# Side-chain edits in a minibinder against a DUF1203 protein

An arginine, set in a loop just beyond a leucine-rich N terminus, was the most distinctive residue of the site examined on a DUF1203 domain-containing protein from Eurotiomycetidae. The site also included a helix and an acidic loop near the target's C terminus.

Target sequence: MSLLLTLNRSPLKFIPLPAALDVSKPGTIVETAKDQSSYPCRRCLKDSSPGDEIYLISYNPFLGESPYTGPDPIFVHQRDCMFKLEDEKDVVPDQQRRRKLSVRAYNAEHMMINNGVVDGVDLEAKAGEMFADLDVKYIHVHYAGAGCFAVKIERK

Starting 70-residue minibinder: MREADVNAYLYKTSEGESYIVFVFTLDGKLYLLPVKTPGDKESYDKVLKRFVEELEKKFNVKVFLKVEKF

The predicted pose of the binder on its target:
């Protein structure tokens, strides 16, 4: 039987935020985007336009606990926005391609077992290298500047 | 004939299962192929050789393989 029968052309799955986000939590801040580059939305994975109304919320992207886990600030549009199904497939979101990224790999116990900083255009290659370690169960991508959570990646 | 640079990572799970994970980009697309092995040297060498032969045939490429351990 051919080794290539199970070849996965697109081994990465970008995981959107859950459908429901609690924007009424204490500490939520309402902002108006001042420019395109400083307010990347984590729900639709697109940059904001100047004048867009934005929530800044505390969001925990982890489903378990370890010394590495915890909440992180994220921007999300006030308007209904969504990550399109086509945008989930093989394409690194443009908001991430244009930025330097901190890429953090976690195992089943939610321990960070690999990490690196890459230019956004190199995200796919870096994630592929990390996922070659089968102990890696998921990757979190953060913007390298402020360090805030951007997106979760899993093997597809 | 175009060339394909392939990384092959020799990996053993915490439960003792052995794999070779092939990672490469071809025609701008990333591929990641884990192959379970019995875990002895002969089985690793057999899988590596078979992968190179199958990839070269399927894509009409010359494969340059880099083998690494985790």
């Amino acid at each position: 039987m051919s080794l290539l029968l199970t070849l996965n052309r697109s081994p990465l799955k970008f995981i959107p935020l859950p459908a429901a986000l609690d924007v009424s939590k204490p500490g939520t801040i309402v902002e108006t985007a001042k420019d395109q580059s400083s307010y990347p939305c984590r729900r639709c994975l697109k940059d904001s336009s100047p004048g867009d109304e934005i929530y800044l919320i505390s969001y925990n992207p982890f489903l378990g606990e370890s010394p590495y886990t915890g909440p992180d600030p994220i921007f999300v549009h006030q308007r209904d926005c969504m990550f399109k199904l086509e945008d989930e497939k093989d394409v690194v979101p443009d908001q991430q391609r244009r930025r330097k990224l901190s890429v953090r790999a976690y195992n089943a116990e939610h321990m960070m077992i690999n990490n690196g900083v890459v230019d956004g255009v190199d995200l796919e290659a870096k994630a592929g290298e990390m996922f070659a370690d089968l102990d890696v169960k998921y990757i979190h991508v953060h913007y390298a500047g402020a360090g805030c959570f951007a997106v979760k990646i899993e093997r597809k | 004939m175009r060339e394909a640079d392939v990384n092959a990572y020799l990996y053993k799970t915490s439960e003792g299962e052995s794999y070779i994970v092939f990672v490469f980009t071809l025609d701008g697309k990333l591929y990641l192929l884990p192959v379970k092995t019995p875990g002895d040297k002969e089985s690793y060498d057999k899988v590596l050789k078979r992968f190179v032969e199958e990839l070269e045939k399927k894509f009409n490429v010359k494969v340059f393989l880099k083998v690494e351990k985790f």

Nothing was assayed; all structures and effects on binding were computed predictions. Each step edited the working design, meaning the best binder up to that point. Residues belong to the binder unless identified as the target's.

## Step 1: F59L

F59, in the binder's helix, rested against target L7. The prediction was that F59L might render the binder less potent than the starting design. No reliable pose emerged, but the smaller leucine may have covered the target's leucine patch less fully. Phenylalanine was retained.

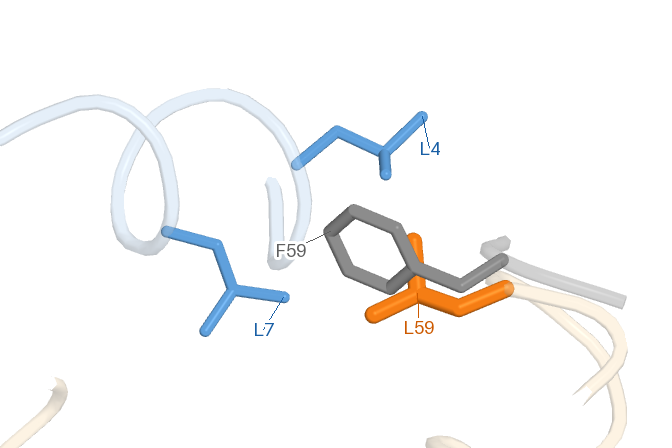
F59L is shown beside target L4 and L7, with the old side chain gray, the new one orange and target residues blue. Here and below, any dashes link polar atoms that lie close in one sampled model; the discussion ignores those that don't recur across predictions.

## Step 2: Y9W+Y11H+Y31W+E54G

Y9 touched target A132, Y11 lay along target D133 to D135, and Y31 met target L7, while E54 hydrogen-bonded to the target's N-terminal segment. Predicted binding under the four edits was severely impaired, and they were discarded. The variant could not be placed with confidence, and the cost of bulkier rings could not be separated from that of lost polar groups.

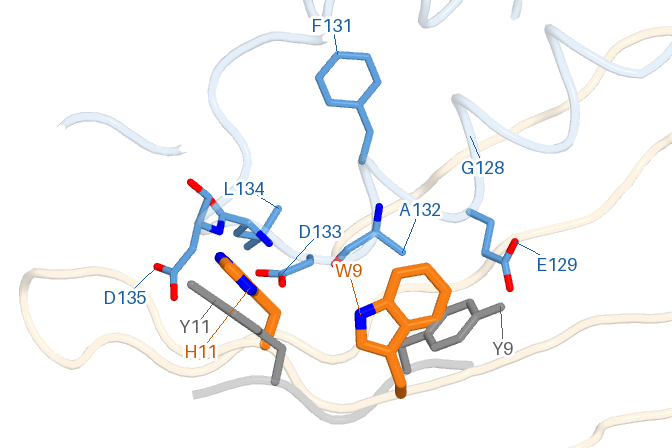
Y11H and Y9W are overlaid on the earlier pose near target G128, E129 and F131 to D135.

## Step 3: F51Y

The helix residue F51 contacted target L4. When F51Y was introduced, the modelled complex was weaker, so F51 stayed. The new geometry was uncertain, but tyrosine adds only a hydroxyl, which may have been costly to bury beside a leucine.

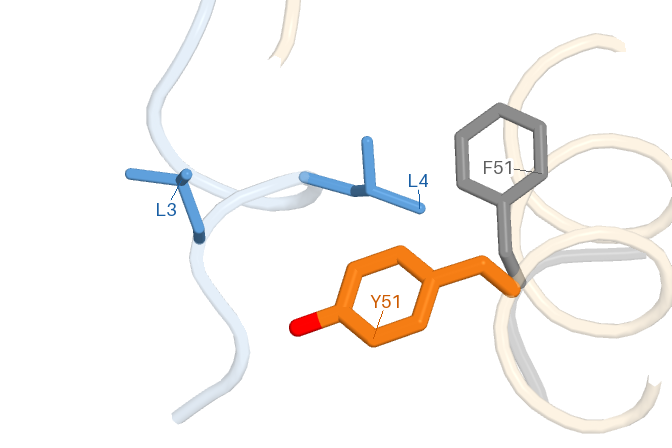
F51Y appears next to target L3 and L4.

## Step 4: T25F

T25, on the second strand, had no persistent contact with the target. With T25F, the design likely ranked above the starting sequence in predicted binding, and it became the working design. The ring lay against E124 and A125 of the target helix, apparently reaching surface that threonine was too short to cover. Elsewhere, Y11 gained a hydrogen bond to target D133, and L55 met target L4.

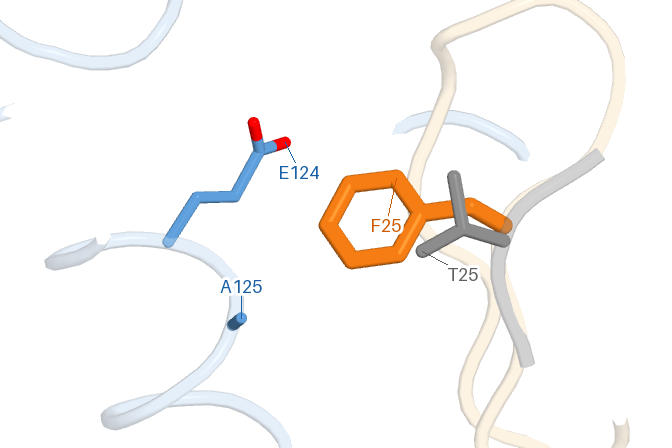
T25F is drawn with target E124 and A125.

## Step 5: S14Y+F24M+K58L+F70I

The loop residue S14 grazed target D135, F24 and K58 touched target L7 and L4 respectively, and F70 covered target A132 and D133. Modelling suggested that these edits might render the binder far less potent, and none was kept. No dependable pose was found; removing aromatic rings from both sides of the site was one possible cause.

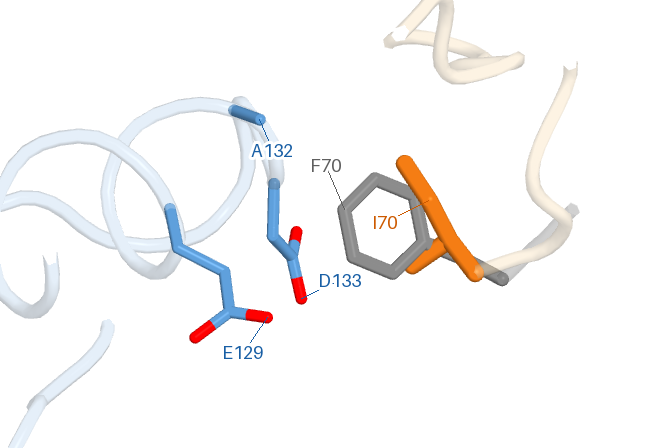
F70I is superimposed on the earlier pose beside target E129, A132 and D133.

## Step 6: F25A+L30F+L33F+V35P

F25 covered target E124 and A125. Along the third strand, L30 met target P11 and L12, L33 met target T6 and L7, and V35 met target L3. Computed binding under this set was greatly impaired, and it was rejected. The contacts were unresolved, although alanine removed the recently added ring and proline, lacking an amide hydrogen, could have disrupted the strand.

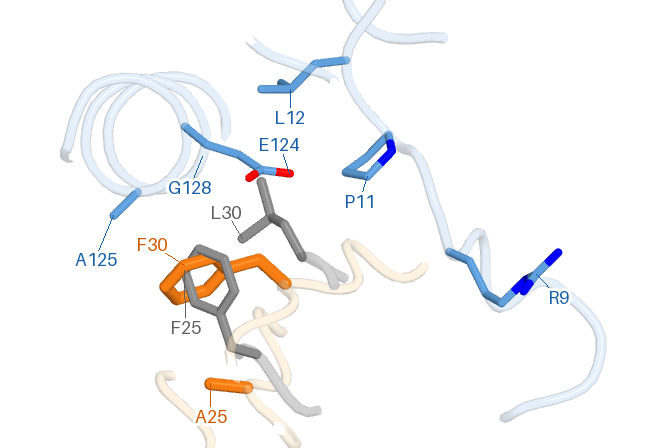
L30F and F25A are laid onto the earlier pose near target P11, L12, E124 and A125.

## Step 7: L32V

L32 reached from the third strand to target P11, G128 and F131. When L32V was introduced, the predicted complex was weaker, and leucine remained. Valine still touched target P11 and G128 but lost target F131, suggesting that leucine's extra length helped it span the target's loop and helix.

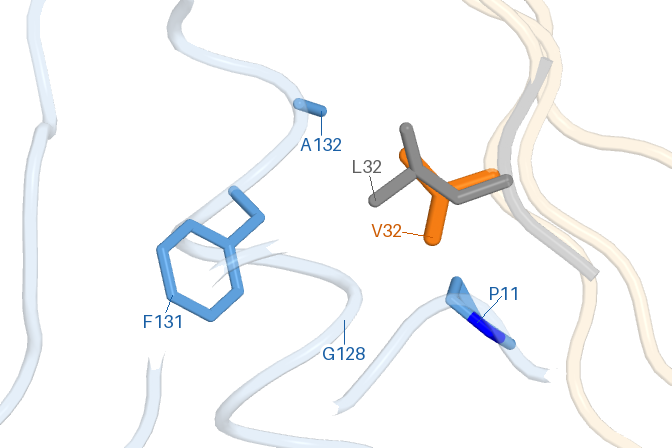
L32V is shown among target P11, G128, F131 and A132.

## Step 8: Y11F

Y11, on the first strand, lay against target D133 and L134 and hydrogen-bonded to target D133 and D135, including the latter's backbone. With Y11F, the binder likely ranked far below the working design in predicted affinity, and the edit was dropped. No trustworthy pose resulted. Since only the hydroxyl was removed, this design probably depended on a polar group facing the acidic loop.

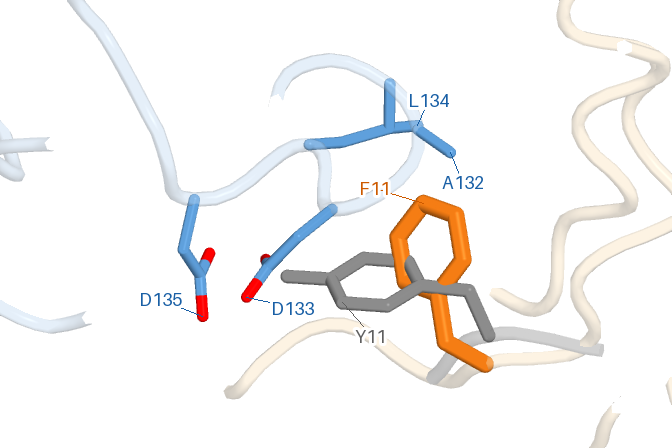
Y11F is overlaid on the earlier pose alongside target A132 to D135.

## Step 9: V23R+L33F+K58M

V23 sat against target G128, L33 against target T6 and L7, and K58 against target L4. Together, the edits were predicted to render the binder much less potent and were set aside. The arrangement was uncertain. Arginine may have fitted poorly where valine closely approached a glycine, but it was never tested alone.

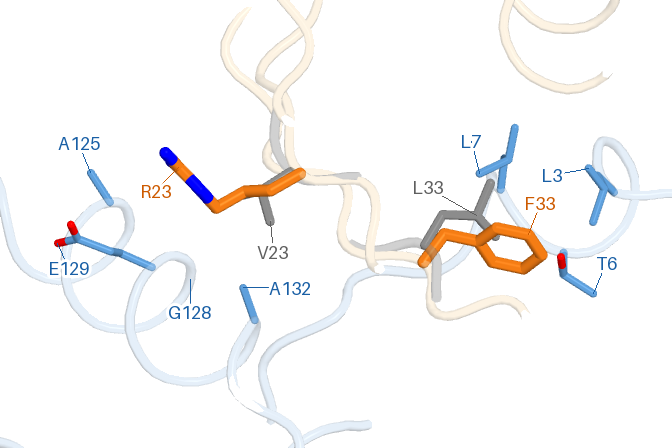
L33F and V23R appear with target residues including T6, L7 and G128.

## Step 10: E54S

From the helix, E54 contacted target S2, L3 and L4, hydrogen-bonding to target S2 and the backbone of target L3. Predicted binding under E54S was strongly impaired, so glutamate stayed. The variant had no well-defined pose. A carboxylate suits the exposed amides at the start of a helix, and serine was probably too short to serve the target in that way.

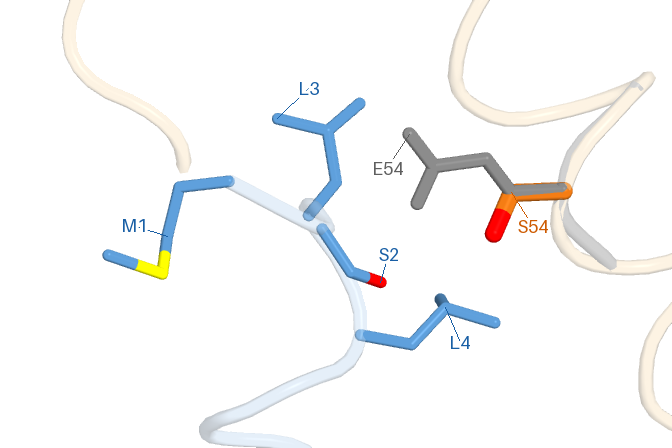
E54S is superimposed on the earlier pose by target M1 to L4.

## Step 11: F59L

F59 still touched target L7 when this edit recurred, now alongside F25. With leucine introduced, the computed complex was again weaker, and F59 was kept. L59 only brushed target L4 and L7, consistent with insufficient reach. Y11 also lost its hydrogen bond to target D133, while Y31 and P34 lost contact with target R9 and L134 respectively.

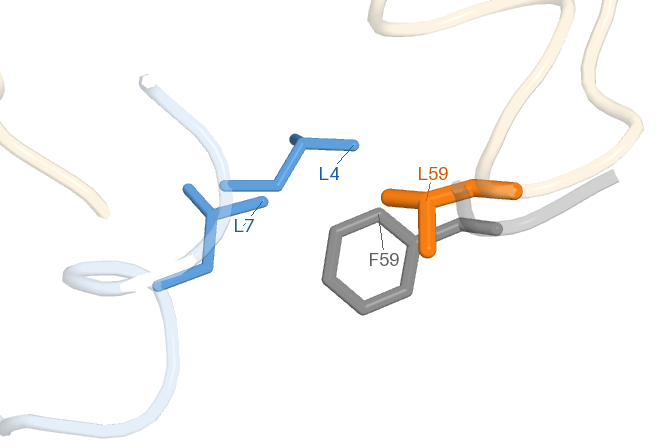
F59L is drawn against target L4 and L7.

## Step 12: Y11M+F25W+K29D+F70M

Y11 and F70 engaged the target's acidic loop, F25 covered target E124 and A125, and K29 skimmed target R9. With these edits, the binder likely fell far below the working design in modelled binding, and none was adopted. No pose was convincing. Losing the Y11 hydroxyl recalled step 8, although the other edits could have contributed.

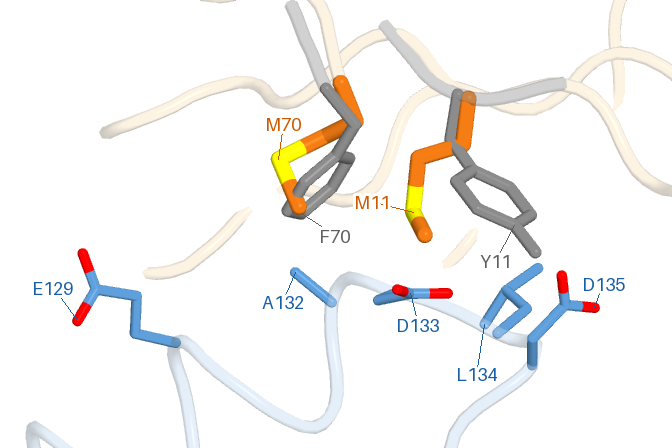
Y11M and F70M are laid onto the earlier pose near target E129 and A132 to D135.

## Step 13: Y19G+V23L+Y31W

Y19 touched target L134, V23 touched target G128, and Y31 lay along target L7, N8 and R9. The calculations indicated that this combination might render the binder far less potent, and it was discarded. Its contacts could not be assigned. Glycine may have uncovered target L134 and loosened the second strand, or the larger side chains may have crowded the interface.

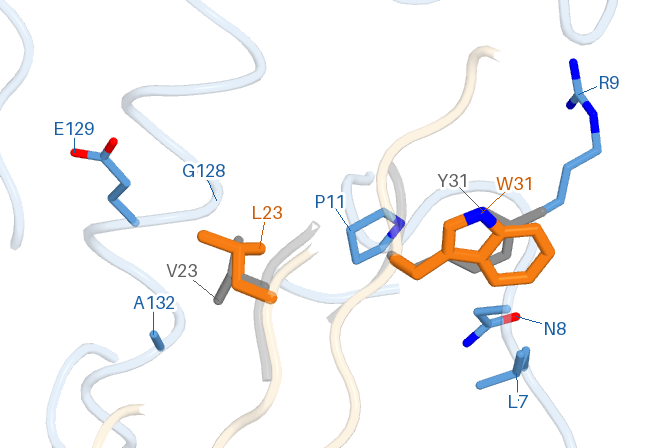
Y31W and V23L are shown with target residues including L7, N8, R9 and G128.

## Step 14: V21S

V21, on the second strand, contacted target A132 and L134. Predicted binding under V21S was improved, and the edit joined T25F in the working design. Serine gave up target L134 but still touched target A132 and hydrogen-bonded to its backbone, plausibly satisfying a polar group that valine could only cover. Y11 also shifted, exchanging its hydrogen bonds with target D133 and D135 for bonds to the backbone of target A132 and L134.

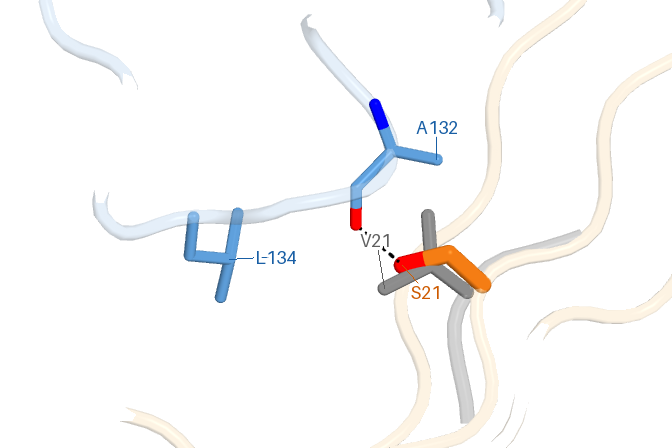
V21S appears beside target A132 and L134.

## Step 15: Y11N+Y31F+P34V+K58E

Y11 bonded to the target's loop backbone, Y31 touched target L7 and R9, P34 met target L134, and K58 met target L4. When these edits were introduced, the modelled complex was tighter, and all were carried forward.

F31 kept target L7 and V34 kept target L134, whereas N11 only grazed target D133 and E58 scarcely reached target L3 and L4. R50 lost its contacts with target M1 and L3. However, T13 now touched target L134, and Y19 hydrogen-bonded to that residue's backbone. These neighbours, with S21, may have made Y11 dispensable, but the contacts did not clearly explain the gain.

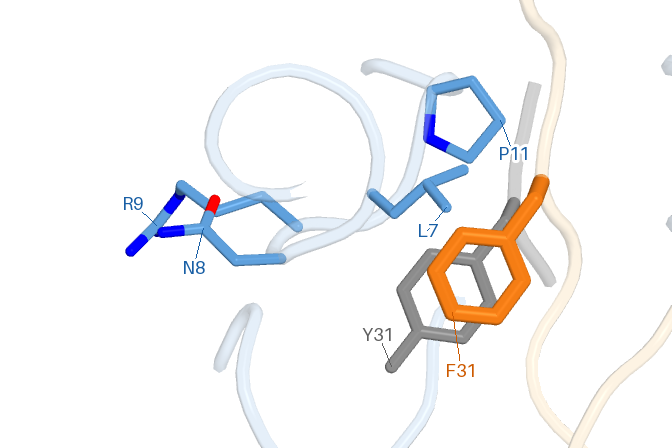
Y31F is drawn with target L7, N8, R9 and P11.

## Step 16: S14H+K29V+F31D

S14 by now hydrogen-bonded to target D135 through backbone and side chain, K29 brushed target E88, and F31 touched target L7. With these edits, the binder likely ranked above the working design in predicted binding, and it took that design's place.

H14 preserved the bonds to target D135 and added packing. V29 lay against target R9 and S10, while D31 retained target L7 and formed a salt bridge with target R9. L30 and L32 gained backbone-to-backbone hydrogen bonds with target S10 and N8 respectively. Removing a positive charge and adding a negative one near the arginine may have drawn the strand closer, although no edit was isolated.

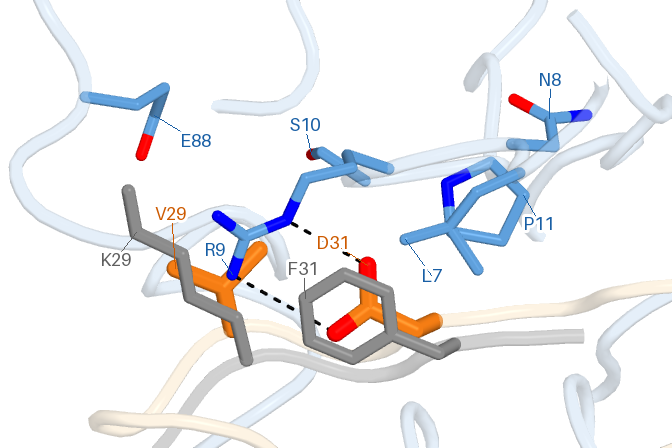
F31D and K29V are shown with target L7 to P11 and E88.

## The combined edits

The best design overall carried Y11N+S14H+V21S+T25F+K29V+Y31D+P34V+K58E and ranked far above the start in predicted binding. Its interface was modelled with confidence and again included R50 against target M1 and L3.

Final sequence: MREADVNAYLNKTHEGESYISFVFFLDGVLDLLVVKTPGDKESYDKVLKRFVEELEKEFNVKVFLKVEKF

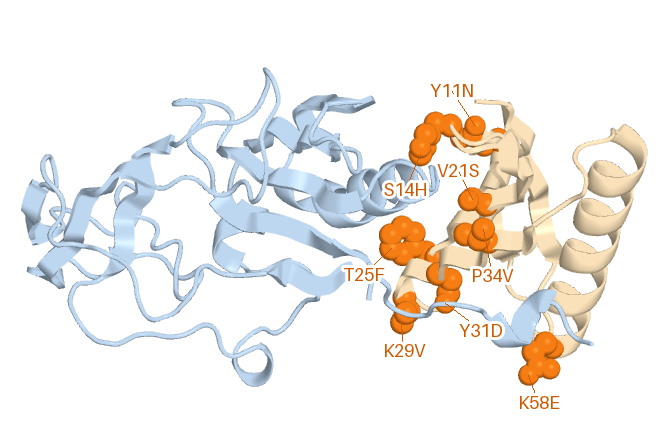
The whole final complex is shown with the target pale blue, the binder pale orange and side chains differing from the start as orange spheres.

## What the target wanted from a binder

The predictions favored hydrophobic cover for the target's N-terminal leucines, notably F51 on target L4 and F59 on target L7, with E54 hydrogen-bonding at the start of that helix. Against the target's other helix, they favored an aromatic ring at position 25, with leucine retained at 32. The acidic loop was best served by hydrogen-bonding partners, with S21 supported by a single edit and H14 and Y19 by their contacts. Near target R9, neutral V29 and acidic D31 were favored as part of a group.

The predictions argued against shortening L32, E54 or F59, adding a hydroxyl to F51, or making position 11 nonpolar while it anchored the acidic loop. Proline or glycine in the strands and extra bulk at positions 23, 31 or 33 also warranted caution, although that evidence came only from combined edits.